# Side-chain replacements in a minibinder against a winged helix protein

The target is a winged helix DNA-binding domain-containing protein from Parasphingorhabdus, and the sequence used may be just one domain of it. The binding site is largely helical, with nonpolar side chains accompanied by polar residues and stretches of loop.

Target sequence: MPWMLSGSPELPETGPQENSRNIAALLLKIWSIRANDFKYFAEDFGEVPWNIMLDLTCSAHHGKTVVASDLAITYDVPKTTMNRYVDYLHNIGLVEKKRDADNRVRVLLSLTDEANDMMTQTLSKIAAEMGKAPV

The binder has 94 residues and three helices.

Starting sequence: SSSSGGSDDEIVREAMQEFVEQMVEGVRAFQRLFAAGASLGTAEVAYHKAHRLLPKLIFLIKARKSKKFQKALKEFREEIAENKKEAAEEAAAQ

This is the structural model for those sequences.
């Protein structure tokens, strides 16, 4: 019997349980793409470093300056913890640090050219998965 | 309240559902912006705002049955409220 002739509508694939499954599947695909593309930095490259890279990518696109102390507020971590994450990303060649000429205590952050290229490639793969996600 | 361990679990279940809803809305916003010709970076801001909730949700889950739970819940809810405010402002600007 064709399902179309049964009369009872089958619930769309976007119900609460289906949404939870679809989001979980998307997050796993994103994690896999990230893990593969950043595998040579992966020893200490966890969720907070990844979110810093996203912040810098999004802020650069909008022409906004990112200050390291603001990231500590955003991620609700002590400033010393955030400095350690930023120093890690700087030491592996992904982030540039520049002291604010108008406020010596502020450290301005941006992606290196290599990091921009990596983020562009990785986010293009992630965008393909987001475009396919059933929502 | 020490007598409501099940209450913390129900609150976390609701928070998990809100996170999923925010992710769905973030992905839908990404798809609309990208289809409309927005750059990848612009479209990804919507995704990033939703994804940023995940660390706060994890902290809320870990804070169950501790003195930190109410603060963690407040911060999670404030982030959700800010996301919804921004979405409403974007909708009104169209």
């Amino acid at each position: 019997m064709p399902w179309m002739l049964s009369g009872s509508p089958e619930l769309p694939e976007t119900g609460p349980q289906e949404n939870s499954r679809n989001i979980a599947a998307l997050l796993l695909k994103i994690w896999s793409i990230r893990a593969n593309d950043f595998k040579y930095f992966a020893e200490d490259f966890g969720e907070v470093p990844w979110n810093i890279m996203l912040d810098l990518t999004c802020s650069a696109h909008h022409g906004k300056t990112v200050v390291a102390s603001d990231l500590a507020i955003t991620y609700d971590v002590p400033k010393t913890t955030m400095n350690r994450y930023v120093d890690y990303l700087h030491n592996i060649g992904l982030v540039e640090k520049k002291r604010d000429a108008d406020n010596r205590v502020r450290v301005l952050l941006s992606l290196t050219d290599e990091a921009n290229d990596m983020m562009t490639q990785t986010l293009s793969k992630i965008a393909a998965e987001m475009g396919k996600a059933p929502v | 309240s020490s007598s409501s361990g099940g209450s913390d679990d129900e609150i976390v279940r609701e928070a998990m559902q809100e996170f999923v809803e925010q992710m769905v809305e973030g992905v839908r916003a990404f798809q609309r912006l990208f289809a409309a010709g927005a750059s990848l970076g612009t479209a990804e801001v919507a995704y990033h705002k939703a994804h940023r909730l995940l660390p706060k949700l994890i902290f809320l889950i870990k804070a169950r049955k501790s003195k930190k739970f109410q603060k963690a819940l407040k911060e999670f809810r404030e982030e959700i409220a800010e996301n919804k405010k921004e979405a409403a402002e974007e909708a009104a600007a169209q």

All structures here are computer models, and every effect on binding is predicted from the modelled interface rather than measured. Each variant is made from the running best, initially the starting design, and compared with it.

## 1. Arg28Met and Ser39Tyr

Together, Arg28Met and Ser39Tyr are predicted to be strongly deleterious. In the starting binder, Arg28 on helix 1 rests against target Val135, while Ser39, in a loop, grazes target His61. The variant cannot be placed reliably on the target, and the effect cannot be assigned to either replacement alone. Neither is kept.

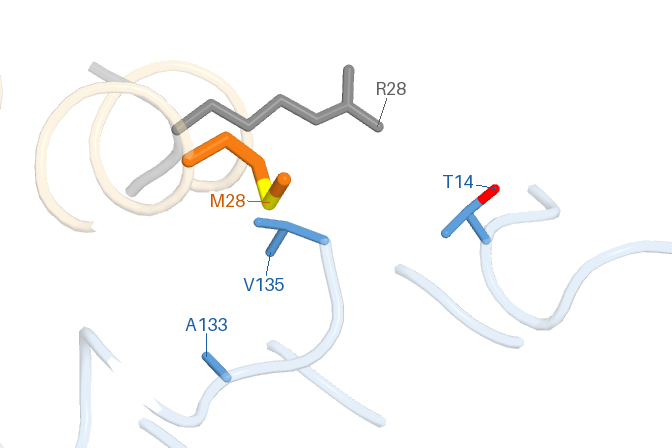
Arg28Met laid onto the earlier design's pose, with the old side chain gray, the new one orange, and target Thr14, Ala133 and Val135 blue. Each close-up shows one of several predicted models, with close polar atoms joined by dashes; only those that persist from model to model count as bonds in the text.

## 2. Phe34Gln

Phe34Gln is predicted to be beneficial. The phenylalanine on helix 1 has no stable target partner, whereas glutamine lightly touches target Gly131. Binder Phe30 and Gln31 also gain contact with that glycine, Gln31 through a hydrogen bond to its backbone. Removing the bulky ring may let this part of the helix settle closer. This variant becomes the running best.

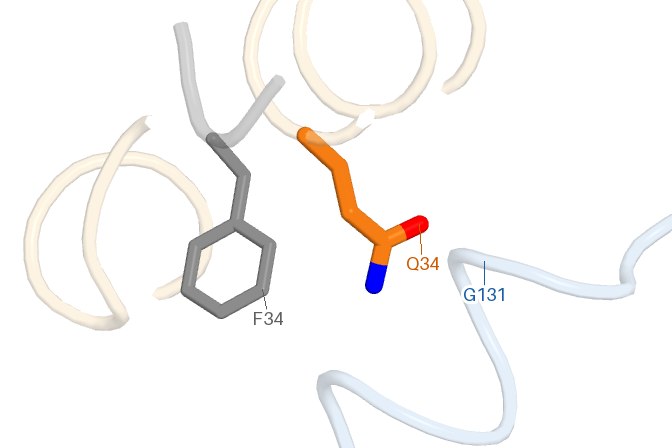
Phe34Gln shown with target Gly131.

## 3. Met23Leu

The prediction for Met23Leu is deleterious. Methionine on helix 1 lies against target Ile23, and leucine reaches both Ile23 and Leu27 of the target. The added contact does not explain the loss, though a branched side chain may fit less comfortably than a flexible one. Methionine stays.

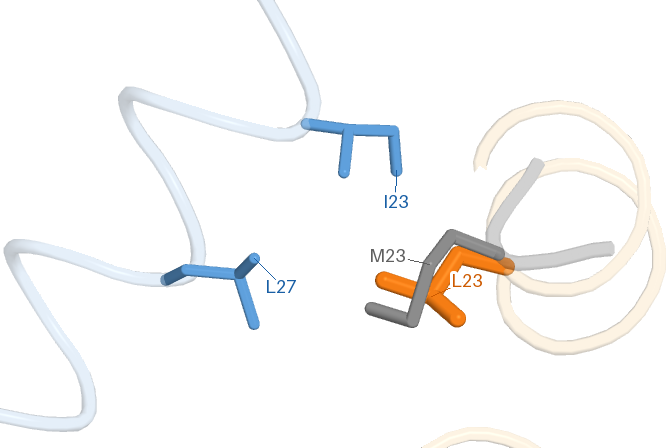
Met23Leu with target Ile23 and Leu27.

## 4. Gln31Arg

Gln31Arg is predicted to be deleterious. Glutamine on helix 1 hydrogen-bonds to the target backbone at Met130, Gly131 and Ala133, where a helix gives way to a loop. Arginine trades the Gly131 bond for one to target Val135, while binder Arg28 loses contact with that valine and binder Phe30 with the glycine. The longer side chain seems to disturb its neighbours' fit, and it is not kept.

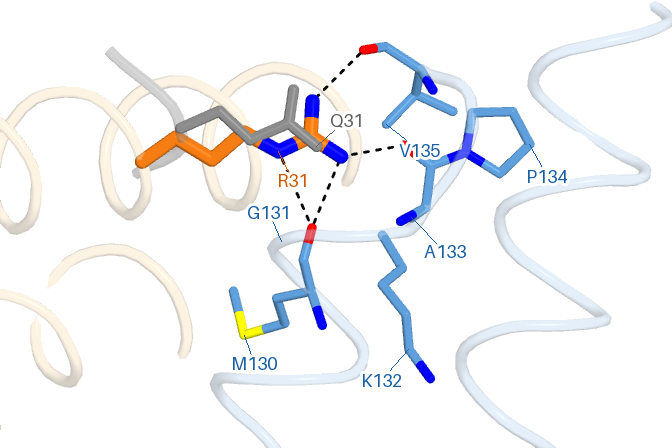
Gln31Arg with the target stretch from Met130 to Val135.

## 5. Pro55Gln

A beneficial effect is predicted for Pro55Gln. Proline on helix 2 only brushes target Asn51, and glutamine lightly meets target Glu47 and Asn51. Elsewhere, binder Leu40, Tyr47 and Leu54 gain packing against target Thr120, Leu123 and Leu27, respectively. Proline lacks the backbone NH that a regular helix needs, so its removal plausibly improves how the whole helix sits. The running best now carries Phe34Gln and Pro55Gln.

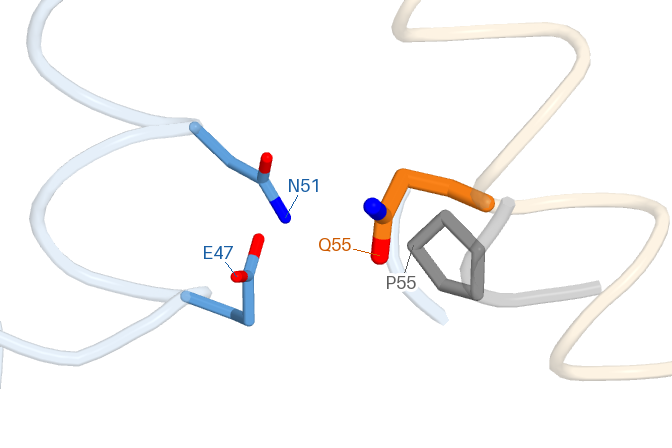
Pro55Gln with target Glu47 and Asn51.

## 6. Gln31Tyr

Gln31Tyr is predicted to be highly deleterious. Modelling yields no trustworthy arrangement of the complex, so tyrosine's contacts are unknown. A rigid ring probably cannot reproduce the hydrogen bonds that glutamine's amide makes with the target backbone around Gly131. The running best is unchanged.

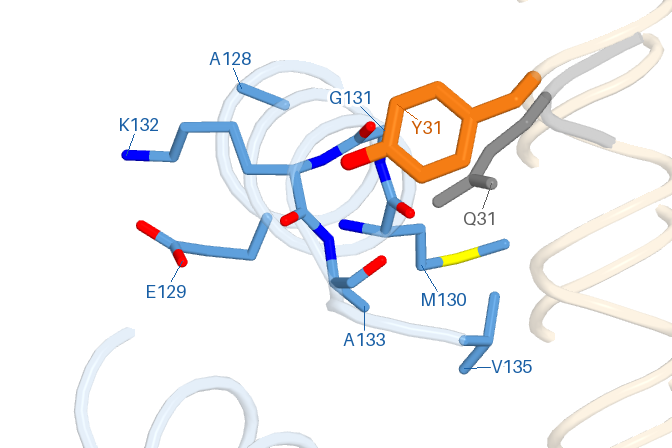
Gln31Tyr laid onto the earlier design's pose, with target Ala128 through Ala133 and Val135.

## 7. Phe59Lys

Phe59Lys is predicted to be neutral. On helix 2, phenylalanine's glancing contact with target Asp76 becomes a salt bridge. Pairing charges requires both to shed some water, which may cancel the gain here. Lysine is not carried forward.

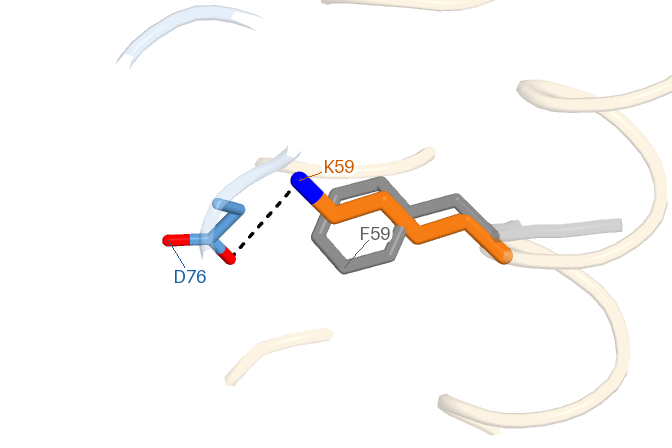
Phe59Lys with target Asp76.

## 8. Phe59Asp

The prediction for Phe59Asp is also neutral. Aspartate gives up the light touch on target Asp76 and finds no lasting partner. Since opposite charges fare alike, this position appears to contribute little, and phenylalanine remains.

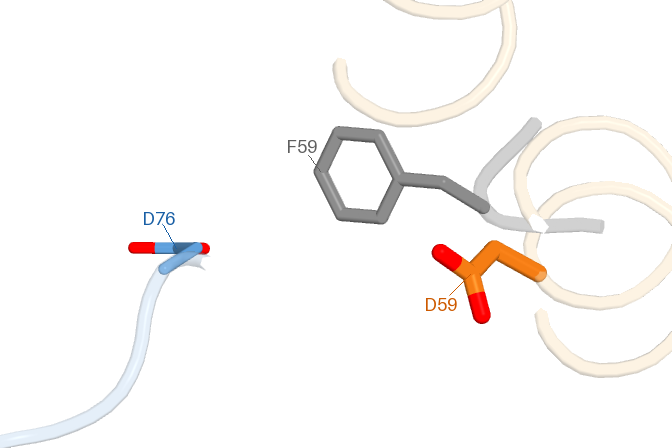
Phe59Asp with target Asp76.

## 9. Val27Ile and Gln55Glu

The combination of Val27Ile and Gln55Glu is predicted to be neutral. On helix 1, isoleucine keeps valine's contact with target Val135 and adds target Leu26. On helix 2, glutamate hydrogen-bonds to target Asn51 but brings a negative charge near target Glu47. Binder Tyr47 gains contact with target Met130, while binder His51 loses target Trp50. These effects may offset one another or each be small. Neither replacement is kept.

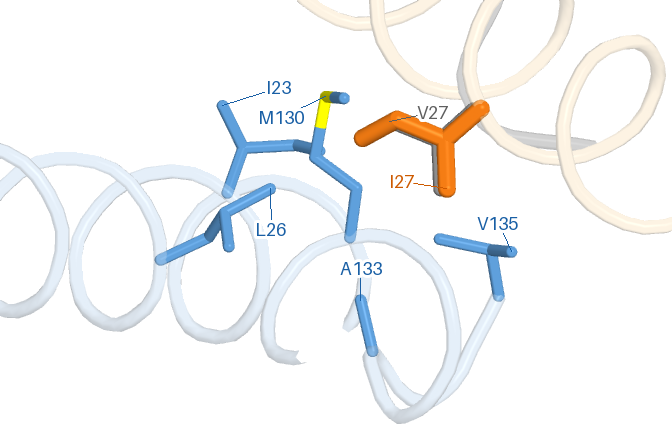
Val27Ile with target Ile23, Leu26, Met130, Ala133 and Val135.

## 10. Arg28Tyr

For Arg28Tyr, the predicted effect is strongly deleterious. In the running best, arginine hydrogen-bonds to target Thr14 and leans on target Val135, but with tyrosine the binder has no dependable placement. A long, flexible chain with a polar tip may serve both partners in a way that a ring cannot. The earlier variant containing Arg28Met fits this reading, although it carries a second replacement. Arginine stays.

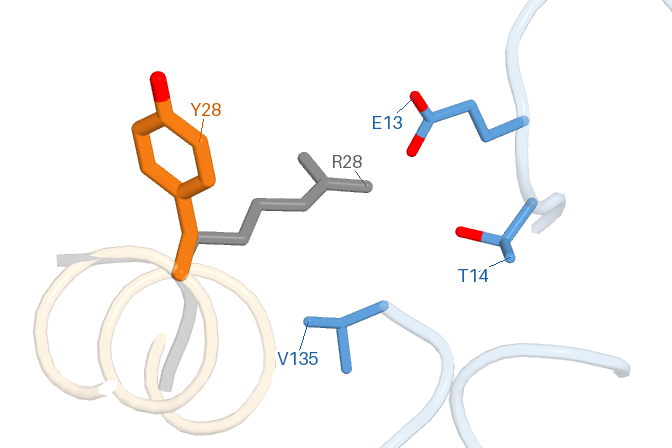
Arg28Tyr laid onto the earlier design's pose, with target Glu13, Thr14 and Val135.

## 11. Gln55Arg

Gln55Arg is predicted to be neutral. Arginine exchanges glutamine's light contacts with target Glu47 and Asn51 for packing against target Tyr75. Meanwhile, binder Glu44 loses its hydrogen bond and packing with target His61. The trade brings no evident advantage, so glutamine remains.

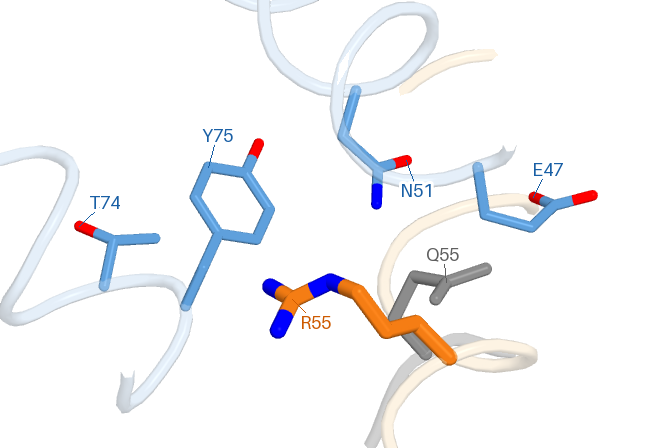
Gln55Arg with target Glu47, Asn51, Thr74 and Tyr75.

## 12. Gln55Tyr

A neutral effect is predicted for Gln55Tyr. The new side chain lies against target Tyr75 and hydrogen-bonds to its backbone, and binder His51 gains a hydrogen bond to target Glu47. That such different residues match the lightly engaged glutamine suggests the earlier gain comes mainly from removing proline. The running best stands.

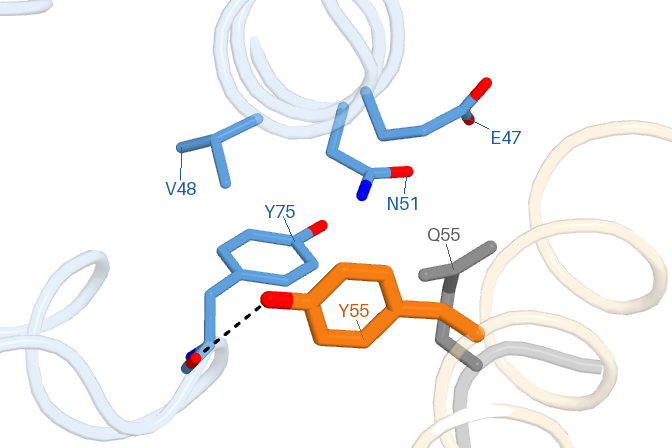
Gln55Tyr with target Glu47, Val48, Asn51 and Tyr75.

## 13. Gln17Glu and Ala81Glu

Gln17Glu and Ala81Glu are jointly predicted to be neutral. These positions, on helices 1 and 3 respectively, make no persistent contact with the target before or after replacement. The added negative charge appears to be tolerated, but the pair is not retained.

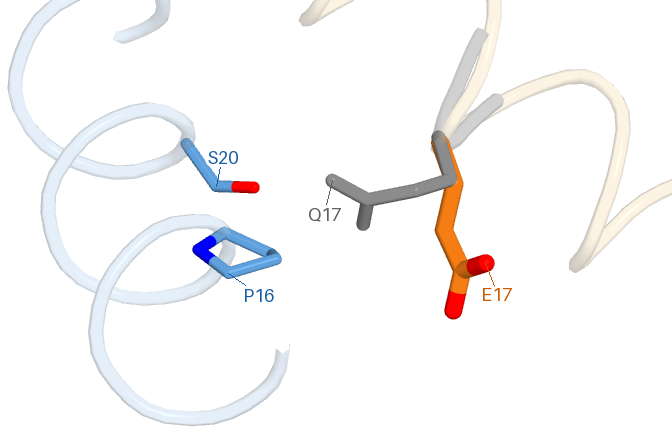
Gln17Glu with target Pro16 and Ser20.

## 14. Gln31Met

Gln31Met is predicted to be severely deleterious, and the variant's position on the target is too uncertain to assign contacts. Methionine resembles glutamine in size and flexibility but cannot donate side-chain hydrogen bonds. This suggests that filling the space beside target Gly131 is insufficient without bonds to the surrounding backbone. Glutamine stays.

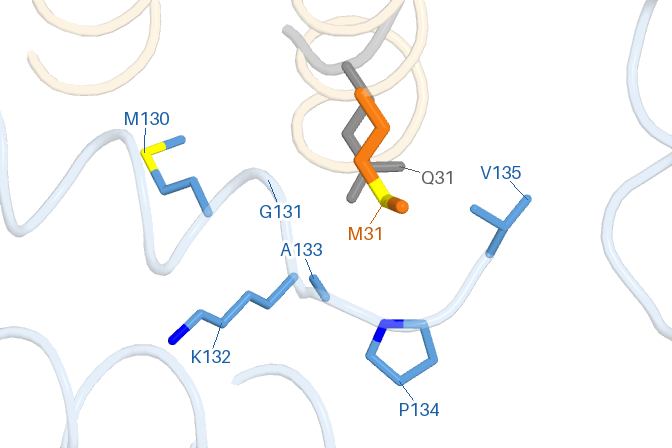
Gln31Met with target residues Met130 through Val135.

## 15. Phe59Tyr

Phe59Tyr is neutral in the prediction. Like phenylalanine, tyrosine only skims target Asp76, and its hydroxyl adds no steady hydrogen bond. This agrees with the position's indifference to lysine and aspartate, and the running best is unchanged.

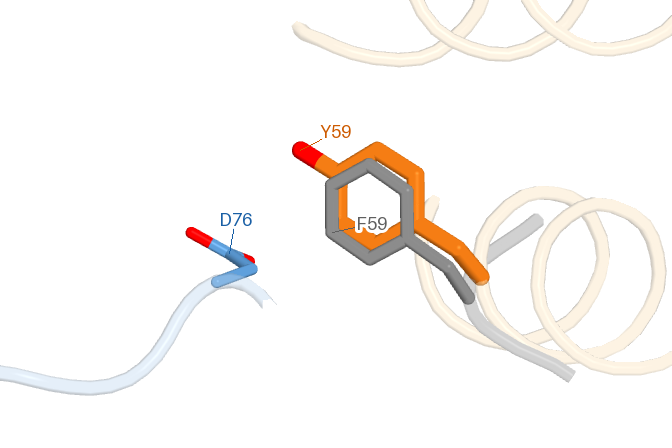
Phe59Tyr with target Asp76.

## 16. Gln31Asp

A strongly deleterious effect is predicted for Gln31Asp, and no reliable model of the complex emerges. Aspartate is shorter than glutamine and, when charged, has no side-chain hydrogen to donate. Its negative charge probably also suits the backbone carbonyls at the end of the target helix poorly. The replacement is dropped.

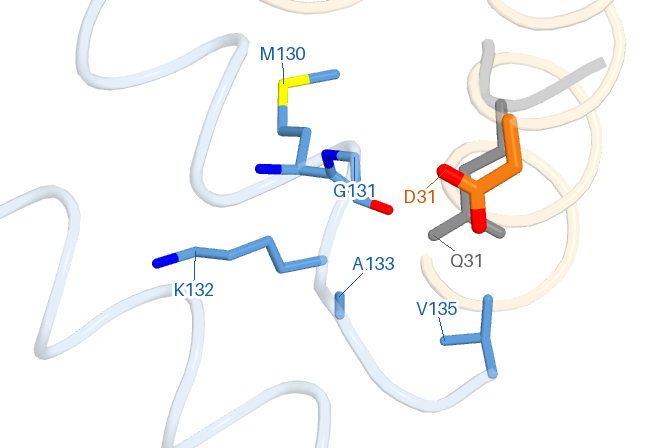
Gln31Asp laid onto the earlier design's pose, with target Met130 through Ala133 and Val135.

## 17. His48Tyr

His48Tyr is predicted to be neutral. Histidine on helix 2 sits against target Leu54 and Cys58 and hydrogen-bonds to target Asp55. Tyrosine preserves these interactions and adds packing with the aspartate, although binder Leu54 loses target Leu27. Either polar ring seems able to fill the role, and histidine is retained.

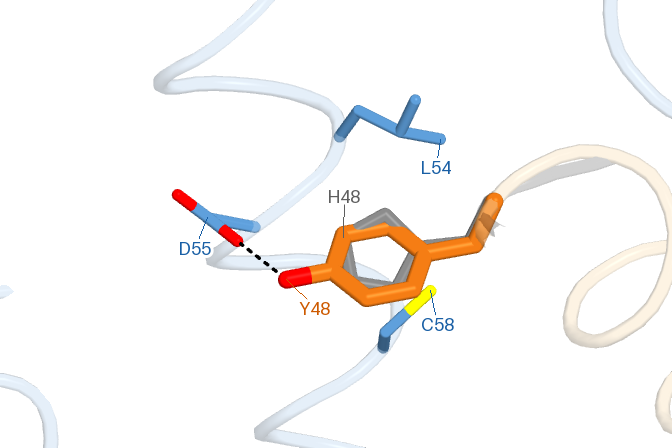
His48Tyr with target Leu54, Asp55 and Cys58.

## 18. Ala43Leu and Glu44Ala

Ala43Leu and Glu44Ala together are predicted to be beneficial. The contacts at these helix 2 positions do not explain it. Leucine meets target Ala127 more lightly than alanine does, and binder position 44 gives up its hydrogen bond and packing with target His61, now only grazing target Cys58 and Leu123.

Elsewhere, binder Val27 gains packing with target Met130, binder Val45 with target Cys58, and binder Gln34 hydrogen-bonds to the backbone of target Ala127. Binder Tyr47 loses a hydrogen bond to target Trp50. The helices may be reseating more favorably, but neither replacement can be credited alone. Both enter the running best.

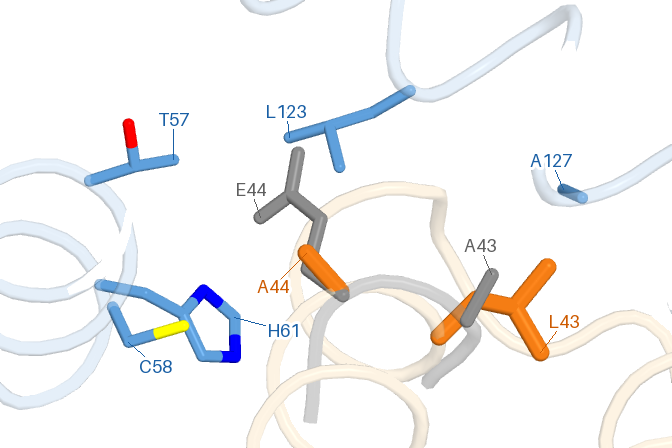
Ala43Leu and Glu44Ala with target Thr57, Cys58, His61, Leu123 and Ala127.

## 19. Lys68His

The predicted effect of Lys68His is neutral. Lysine on helix 3 forms a salt bridge with target Asp76, whereas histidine has no consistent target contact. As with Phe59Lys, pairing with this aspartate appears to be worth little. Histidine is not adopted.

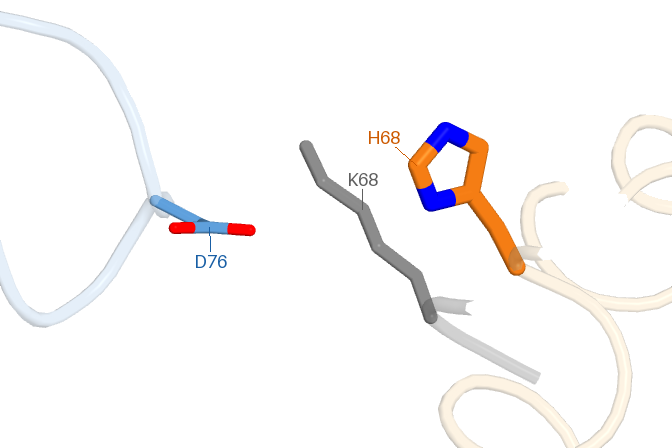
Lys68His with target Asp76.

## The overall best design

Variant 18 is the overall best, carrying Phe34Gln, Ala43Leu, Glu44Ala and Pro55Gln. Together they are predicted to be strongly beneficial relative to the start, and the interface is modelled with confidence.

Final sequence: SSSSGGSDDEIVREAMQEFVEQMVEGVRAFQRLQAAGASLGTLAVAYHKAHRLLQKLIFLIKARKSKKFQKALKEFREEIAENKKEAAEEAAAQ

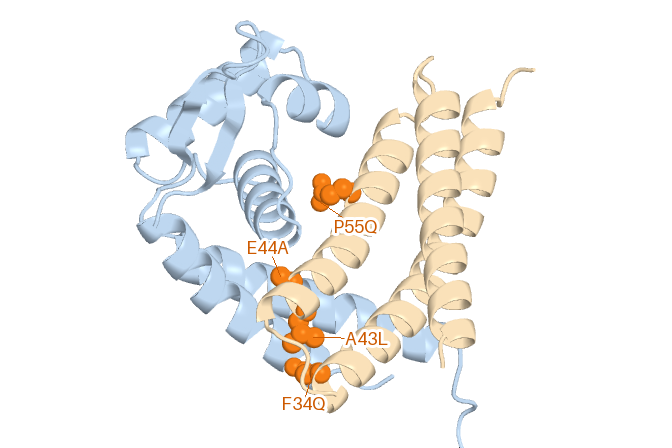
The final complex, with the target pale blue, the binder pale orange and side chains that differ from the start as orange spheres.

## What this target wants from a binder

On binder helix 1, the predictions favor a nonpolar face of Phe19, Val20, Met23, Val24, Val27 and Phe30, covering target residues that include Ile23, Leu27, Met130 and Val135. Methionine is preferred to leucine at binder position 23. The clearest preference is for binder Gln31, whose amide bonds to the target backbone: arginine is predicted to do worse, and tyrosine, methionine and aspartate far worse. Binder Arg28 is also best left in place, and glutamine is favored over phenylalanine at position 34.

On helix 2, binder Leu40, Val45, Tyr47 and Leu54 supply packing and His51 adds a hydrogen bond, though none is tested by replacement. Binder position 48 accepts histidine or tyrosine, both rings able to bond to target Asp55. Leucine at 43 and alanine at 44 are favored as a pair. Position 55 tolerates several side chains, but proline is best avoided.

Salt bridges to target Asp76 from binder positions 59 or 68 bring no clear predicted gain. Overall, the predictions favor helices that sit well against the nonpolar surface while preserving hydrogen bonds to the target backbone.